Shaping a nanobody against dihydroneopterin aldolase

The starting design is a nanobody of 115 residues, modelled with all three CDR loops and part of its framework against a largely helical patch of 7,8-dihydroneopterin aldolase from Chitinophagaceae. Every structure and binding outcome here comes from computer prediction, and none has been measured. Residues are numbered sequentially along each chain, without an antibody numbering scheme.

The target: MAGWMTVELKGLRFFAEHGMYAEEKKVGNEFEVDVIVNYKAPKKTISSIEETVNYVEIYRILEEEFKVRKLLLETLAMQICDKIQHVFPDIRNISISIKKINPPITNFTGYVGITYTKEFK

The starting nanobody: QVQLQESGGGLVQAGGSLRLSCAASGSISSIYWMTWYRQAPGKQREWVATMLASGSARYASSVEGRFTLSRDNAKNTVYLQMNSLKPEDTAVYYCNLLYGSEDYWGQGTQVTVSS

The two are predicted to dock like this:
Amino acid sequence: MAGWMTVELKGLRFFAEHGMYAEEKKVGNEFEVDVIVNYKAPKKTISSIEETVNYVEIYRILEEEFKVRKLLLETLAMQICDKIQHVFPDIRNISISIKKINPPITNFTGYVGITYTKEFK
Amino acid sequence: QVQLQESGGGLVQAGGSLRLSCAASGSISSIYWMTWYRQAPGKQREWVATMLASGSARYASSVEGRFTLSRDNAKNTVYLQMNSLKPEDTAVYYCNLLYGSEDYWGQGTQVTVSS
Repeated sequence: MAGWMTVELKGLRFFAEHGMYAEEKKVGNEFEVDVIVNYKAPKKTISSIEETVNYVEIYRILEEEFKVRKLLLETLAMQICDKIQHVFPDIRNISISIKKINPPITNFTGYVGITYTKEFK
Repeated sequence: QVQLQESGGGLVQAGGSLRLSCAASGSISSIYWMTWYRQAPGKQREWVATMLASGSARYASSVEGRFTLSRDNAKNTVYLQMNSLKPEDTAVYYCNLLYGSEDYWGQGTQVTVSS
């Protein structure tokens, strides 16, 4: 029975203008992103980076996707998921968490966010 | 606007070789991902190989060892060298470019491998 490999990118920080409020487009917000990807490990011990789902490639996809403003975090998460799966078609599931830090909500300190999880066959 | 053009398809006998090209028109940077897919009649589209932004390549198990990706950044072109071709490799081959948060698709090129 083959094992599973989990790739984690956690605590990623981006500054961007996502959201529906006018202040968000004008000033932007800080975001924290977690990405967790699972794939079936090969039977033999991995000995080269080409055998992996390379987290540097995932990070670059995130960078490009975060440059394009979205009104909904759900849209952004679902599009990032689709792009990652397109580049790495052998992944079996992905979880993407996007948190907006200190959003422009009166007297609010903390974060609001979403997590999108998708399985592939 | 980016447009893709596949070429290099054709008819070849089993054991032969072909080289497919996927050329991107327009001004693009080197930060992109280019993927080859194939689809035989009555079958689902199948992943073949991906050229990563780093310049490294990943291959589906069915073609690993027989197919090789390379790229020429001066021409914005990715090549798929297909060796030791089998009748099972017969399909329309499509390239996809992921660049700037957008997907671009070529029109496809036919590869036919006779026994």

The nanobody's Trp33, in CDR1, joins Ala53 and Ser54 of CDR2 in hydrogen bonding to the target's Glu57. Its Tyr37, Asn96 and Trp105 gather around the target's His86, while Trp47 and Arg58 meet the loop running from Phe88 to Asp90. From CDR3, Leu98, Ser101 and Asp103 all reach the target's Lys83. Each variant carries one replacement and is compared with the working design, meaning the best one so far.

What happens with tyrosine in place of the nanobody's Trp33? The variant comes out behind in the prediction. Tryptophan hydrogen bonds to the target's Glu57 and lies against Arg60, Ile61 and Val87. Tyrosine bonds to both the side chain and backbone of Glu57 and keeps Ile61 and Val87, but it loses Arg60, and the nanobody's Ala53 loses its backbone bond to Glu57. The smaller ring probably covers this surface less well.

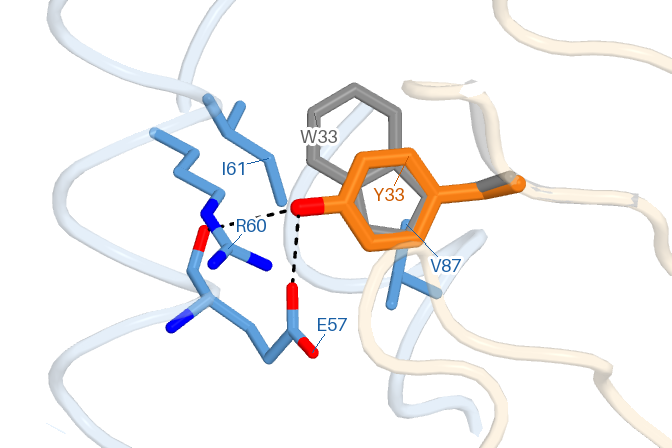
Tyrosine in place of Trp33 near Glu57, Arg60, Ile61 and Val87, with the old side chain gray, the new one orange and target residues blue. Throughout, dashed lines are the polar contacts of just the one model drawn; the discussion ignores those that don't recur across predictions.

And isoleucine in place of Trp33? Predicted affinity falls sharply. The model cannot place this variant reliably, so there are no new contacts to read. Isoleucine has neither a broad ring nor a side-chain hydrogen bond donor, which suggests that being hydrophobic is not enough here.

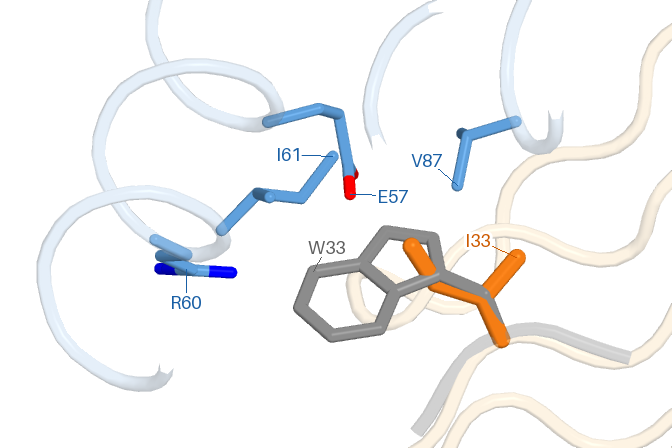
Isoleucine in place of Trp33, laid onto the earlier pose, with the target's Glu57, Arg60, Ile61 and Val87.

How does tyrosine fare in place of Leu98, in CDR3? It is predicted to bind more tightly. Leucine rests only against the target's Lys83, whereas tyrosine also reaches Ile61 and Val87 and hydrogen bonds to Glu65. A ring tipped with a hydroxyl seems well suited to hydrophobic surface bordered by an acid, enough to outweigh two losses: the backbone bond from the nanobody's Ser101 to Lys83, and the contact of its Trp105 with His86. Tyr98 joins the working design.

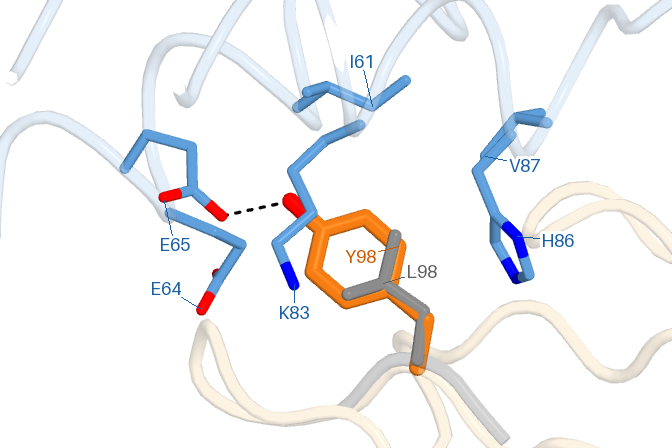
Tyrosine in place of Leu98, among the target's Ile61, Glu64, Glu65, Lys83, His86 and Val87.

What about tyrosine in place of Ala53, in CDR2? The prediction is essentially unchanged. The backbone bond to the target's Glu57 survives, as it can with many side chains, and the ring settles against Val56, Glu57 and Arg60. Why the added contact earns nothing is unclear, and alanine stays.

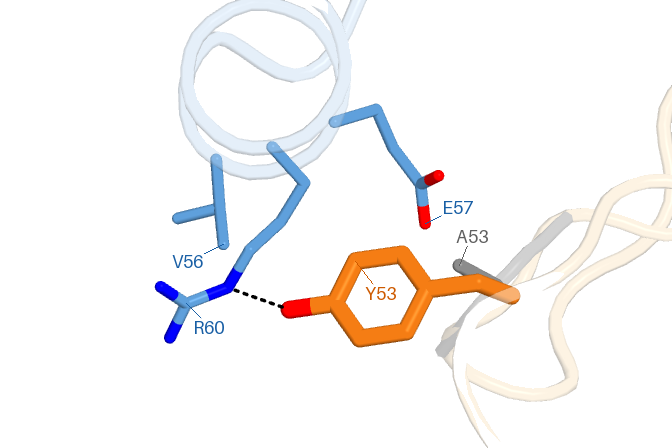
Tyrosine in place of Ala53, beside the target's Val56, Glu57 and Arg60.

Does threonine in place of Arg58, also in CDR2, make a difference? It is predicted to be harmless, though no improvement. Arginine forms a salt bridge with the target's Asp90, bonds to the backbone of Thr52 and leans on Phe88. Threonine gives all that up and only grazes Glu50, while the nanobody's Ile31 picks up a contact with Glu64. Arginine is kept, but its polar bonds may be worth less than they appear, perhaps because water competes for them.

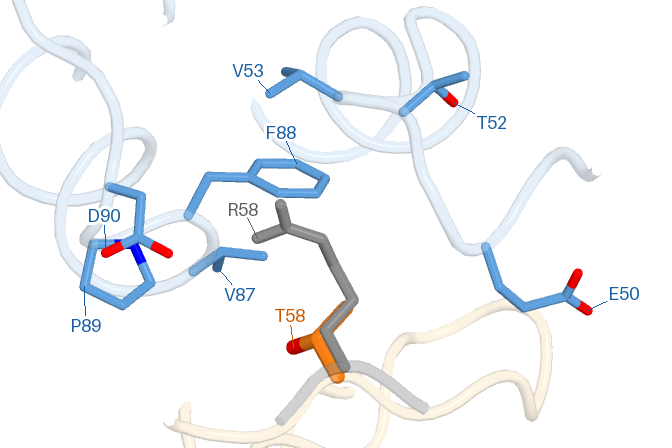
Threonine in place of Arg58, with target residues including Glu50, Thr52, Phe88 and Asp90.

What does tryptophan do in place of Arg58? This variant comes out far behind in the prediction, with no trustworthy position on the target. Since threonine also drops the arginine's bonds and is tolerated, their loss is an unlikely explanation. More plausibly, the rigid double ring cannot fit where a short or flexible side chain can.

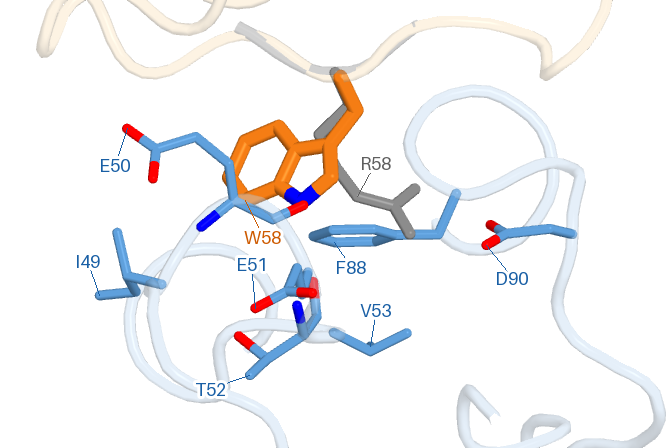
Tryptophan in place of Arg58, laid onto the earlier pose, near the target's Glu50, Thr52, Phe88 and Asp90.

How about proline in place of the nanobody's Tyr98? The replacement is predicted to be very harmful, and the modelled complex is too uncertain to interpret. Proline cannot match tyrosine's reach across the target's Ile61, Lys83 and Val87, or its bond to Glu65. It also constrains the backbone and may distort CDR3.

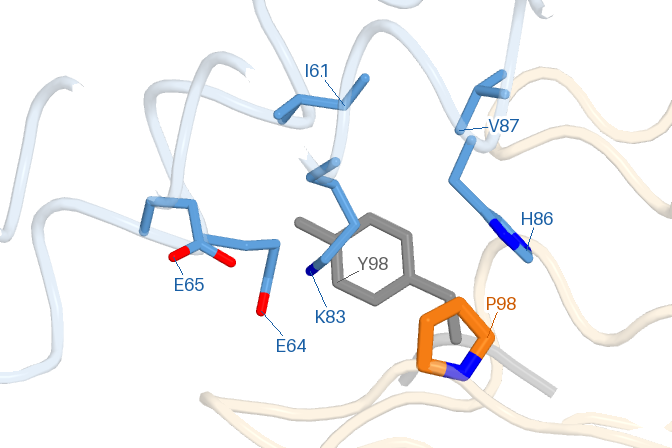
Proline in place of Tyr98, with the target's Ile61, Glu64, Glu65, Lys83, His86 and Val87.

What comes of tyrosine in place of Ser56, in CDR2? Predicted affinity holds about level. Serine only brushes the target's Glu50, while tyrosine lies against both Ile49 and Glu50. This looks like the rim of the interface, where a ring could remain largely exposed to water and add little. The working design keeps serine.

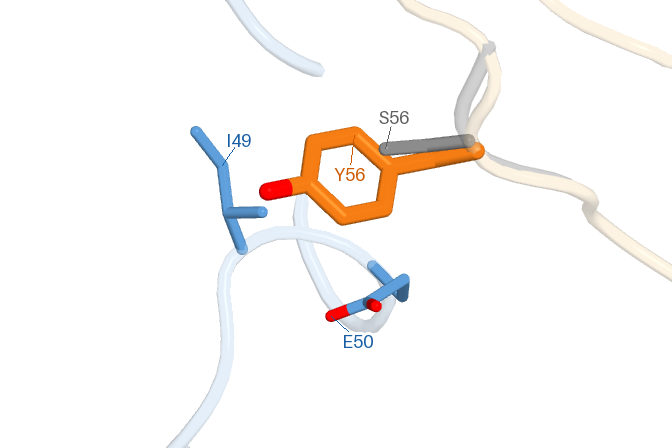
Tyrosine in place of Ser56, next to the target's Ile49 and Glu50.

And threonine in place of Ser101, in CDR3? The variant is predicted to bind more weakly. Serine hydrogen bonds to the target's Glu65. Threonine touches Glu65 and Val68 and bonds to Lys83 through its own backbone, but the bond to Glu65 is gone, as is the contact of the nanobody's Trp33 with Glu64. The extra methyl group may keep the hydroxyl from lining up with the acid.

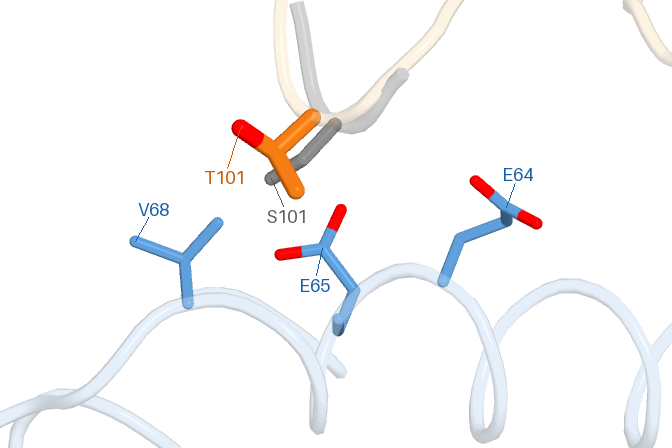
Threonine in place of Ser101, near the target's Glu64, Glu65 and Val68.

Does threonine in place of Ala57, in CDR2, change anything? The two designs come out about even in the prediction. Either side chain merely skims the target's Glu50, so the added hydroxyl appears to have no partner. Alanine remains.

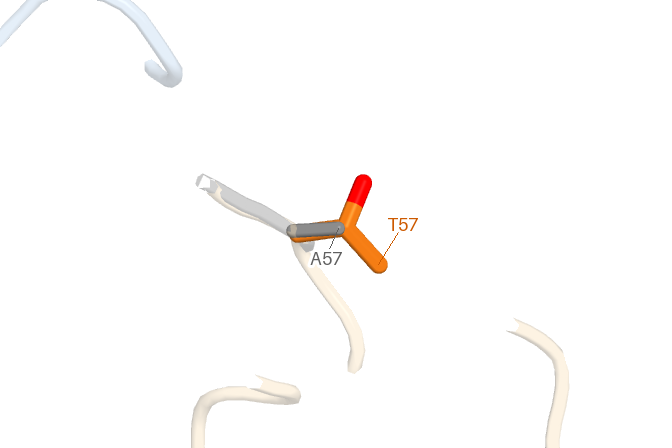
Threonine in place of Ala57, with no target residue close enough to be drawn.

What follows from asparagine in place of Gly100, in CDR3? Predicted affinity falls. Glycine hardly meets the target's Glu64, and asparagine gains a backbone hydrogen bond to it, but the nanobody's Tyr98 loses touch with Val87. Accommodating the larger polar residue may shift the loop at a cost the new bond does not repay.

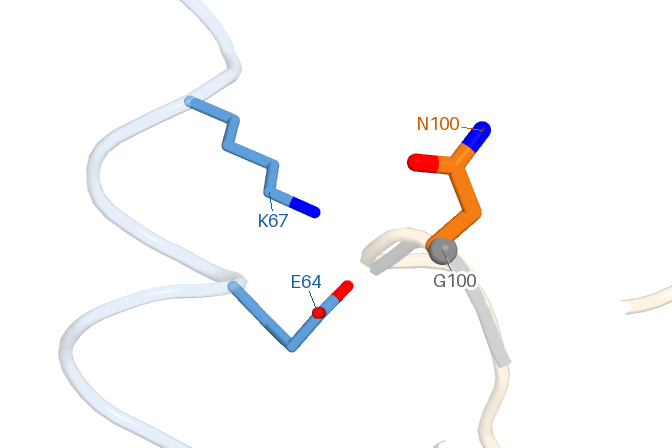
Asparagine in place of Gly100, beside the target's Glu64 and Lys67.

How does tyrosine in place of Trp33 fare now that Tyr98 is present? It is predicted to bind much more weakly. In this working design, tryptophan also reaches the target's Glu64. Tyrosine holds on to Glu57, Ile61 and Val87 but misses Arg60 and Glu64. The nanobody's Ala53 again loses its bond to Glu57, and Tyr98 parts from Val87. Positions 33 and 98 share target surface, so shrinking one may unsettle the other.

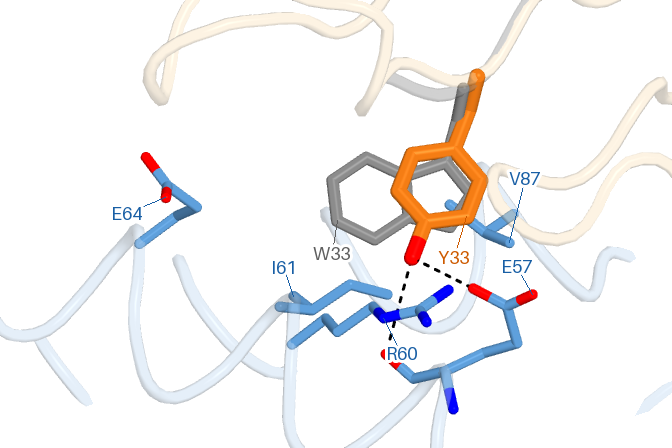
Tyrosine in place of Trp33, with the target's Glu57, Arg60, Ile61, Glu64 and Val87.

What about alanine in place of Gly100? Predicted binding stays much the same. Like glycine, alanine has only a glancing contact with the target's Glu64, and the loss of a bond from the nanobody's Arg58 to the backbone of Thr52 has no evident cost. Position 100 seems to have room for a methyl group, though glycine is retained.

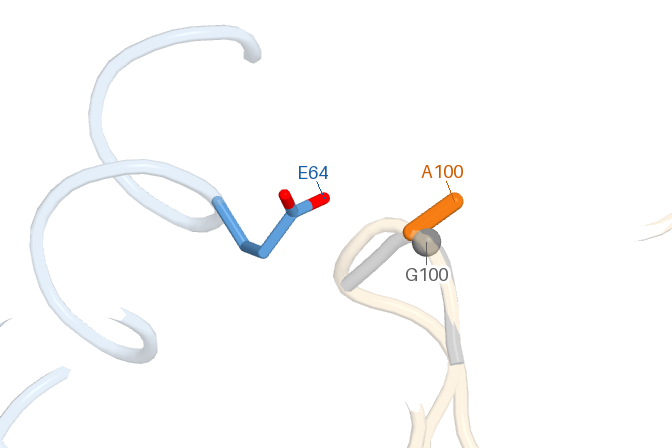
Alanine in place of Gly100, next to the target's Glu64.

What does isoleucine do in place of Leu52, in CDR2? The prediction puts it far behind. Leucine fits against the target's Glu57 and Phe88, and isoleucine keeps only Glu57. The two are isomers, so shape is the likely cause: isoleucine branches closer to the backbone and no longer meets the aromatic ring.

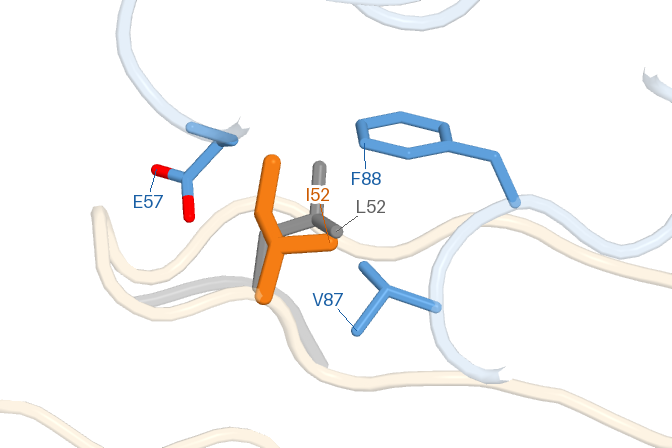
Isoleucine in place of Leu52, near the target's Glu57, Val87 and Phe88.

And aspartate in place of the nanobody's Ser101? Predicted affinity drops steeply. Where serine bonds to the target's Glu65, aspartate sets one negative charge near another. It finds a salt bridge with Lys70 and touches Gln79, and new contacts appear at the nanobody's Trp33, Thr35 and Trp47. However, Tyr37 comes away from the target's His86, and Asn96 loses its hydrogen bond there. Repulsion probably pushes the nanobody into a poorer fit.

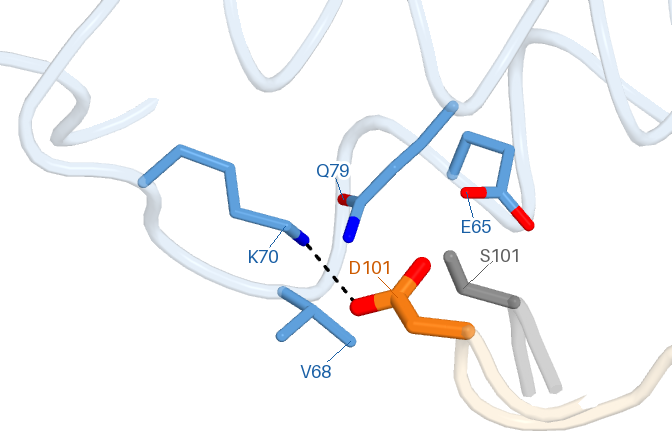
Aspartate in place of Ser101, with the old binder laid onto the new pose, near the target's Glu65, Val68, Lys70 and Gln79.

What happens with tyrosine in place of Asn96, in CDR3? The variant comes out far ahead in the prediction. Asparagine touches and hydrogen bonds to the target's His86, and tyrosine keeps the contact without the bond. Around it, the nanobody's Thr35 bonds to the backbone of His86, Trp47 reaches Asp90 and Thr50 meets Val87, although Tyr98 lets go of Val87. An aromatic ring likely makes a broader partner for histidine and helps its neighbours settle. Tyr96 joins the working design.

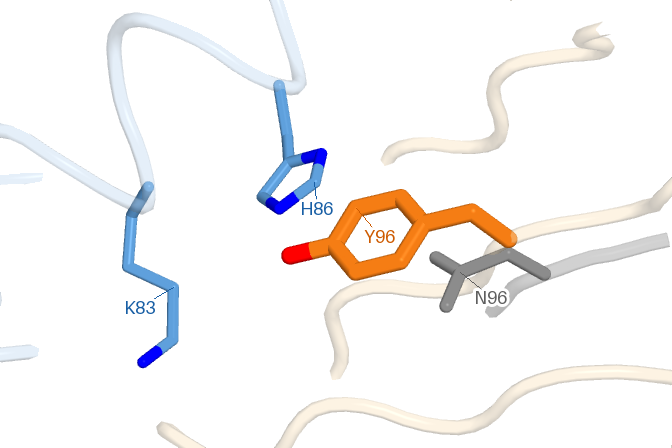
Tyrosine in place of Asn96, beside the target's Lys83 and His86.

The best design overall thus carries two replacements, Tyr96 and Tyr98. Its interface is modelled with confidence, and it is predicted to bind much more tightly than the starting nanobody.

Its sequence: QVQLQESGGGLVQAGGSLRLSCAASGSISSIYWMTWYRQAPGKQREWVATMLASGSARYASSVEGRFTLSRDNAKNTVYLQMNSLKPEDTAVYYCYLYYGSEDYWGQGTQVTVSS

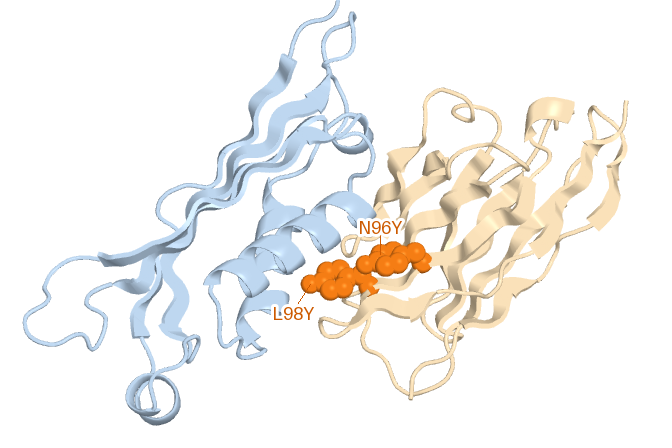
The final complex, with the target pale blue, the nanobody pale orange and the side chains that differ from the start as orange spheres.

For this target, the predictions favor aromatic side chains at three nanobody positions: tryptophan at 33 to span the target's Glu57, Arg60, Ile61, Glu64 and Val87, tyrosine at 96 against His86, and tyrosine at 98 to cover Ile61 and Lys83 while bonding to Glu65. They also favor leucine at 52 against Phe88, serine at 101 as a partner for Glu65, and glycine or alanine at 100. The nanobody's Tyr37, Trp47, Ser54, Asp103 and Trp105 contribute contacts too, but no variant tests them.

Positions 53, 56 and 57 accept the larger residues tried without predicted gain, and 58 accepts threonine. The predictions argue against a smaller residue at 33, early branching at 52 or 101, tryptophan at 58, proline at 98, asparagine at 100, and a negative charge at 101 facing the target's Glu65.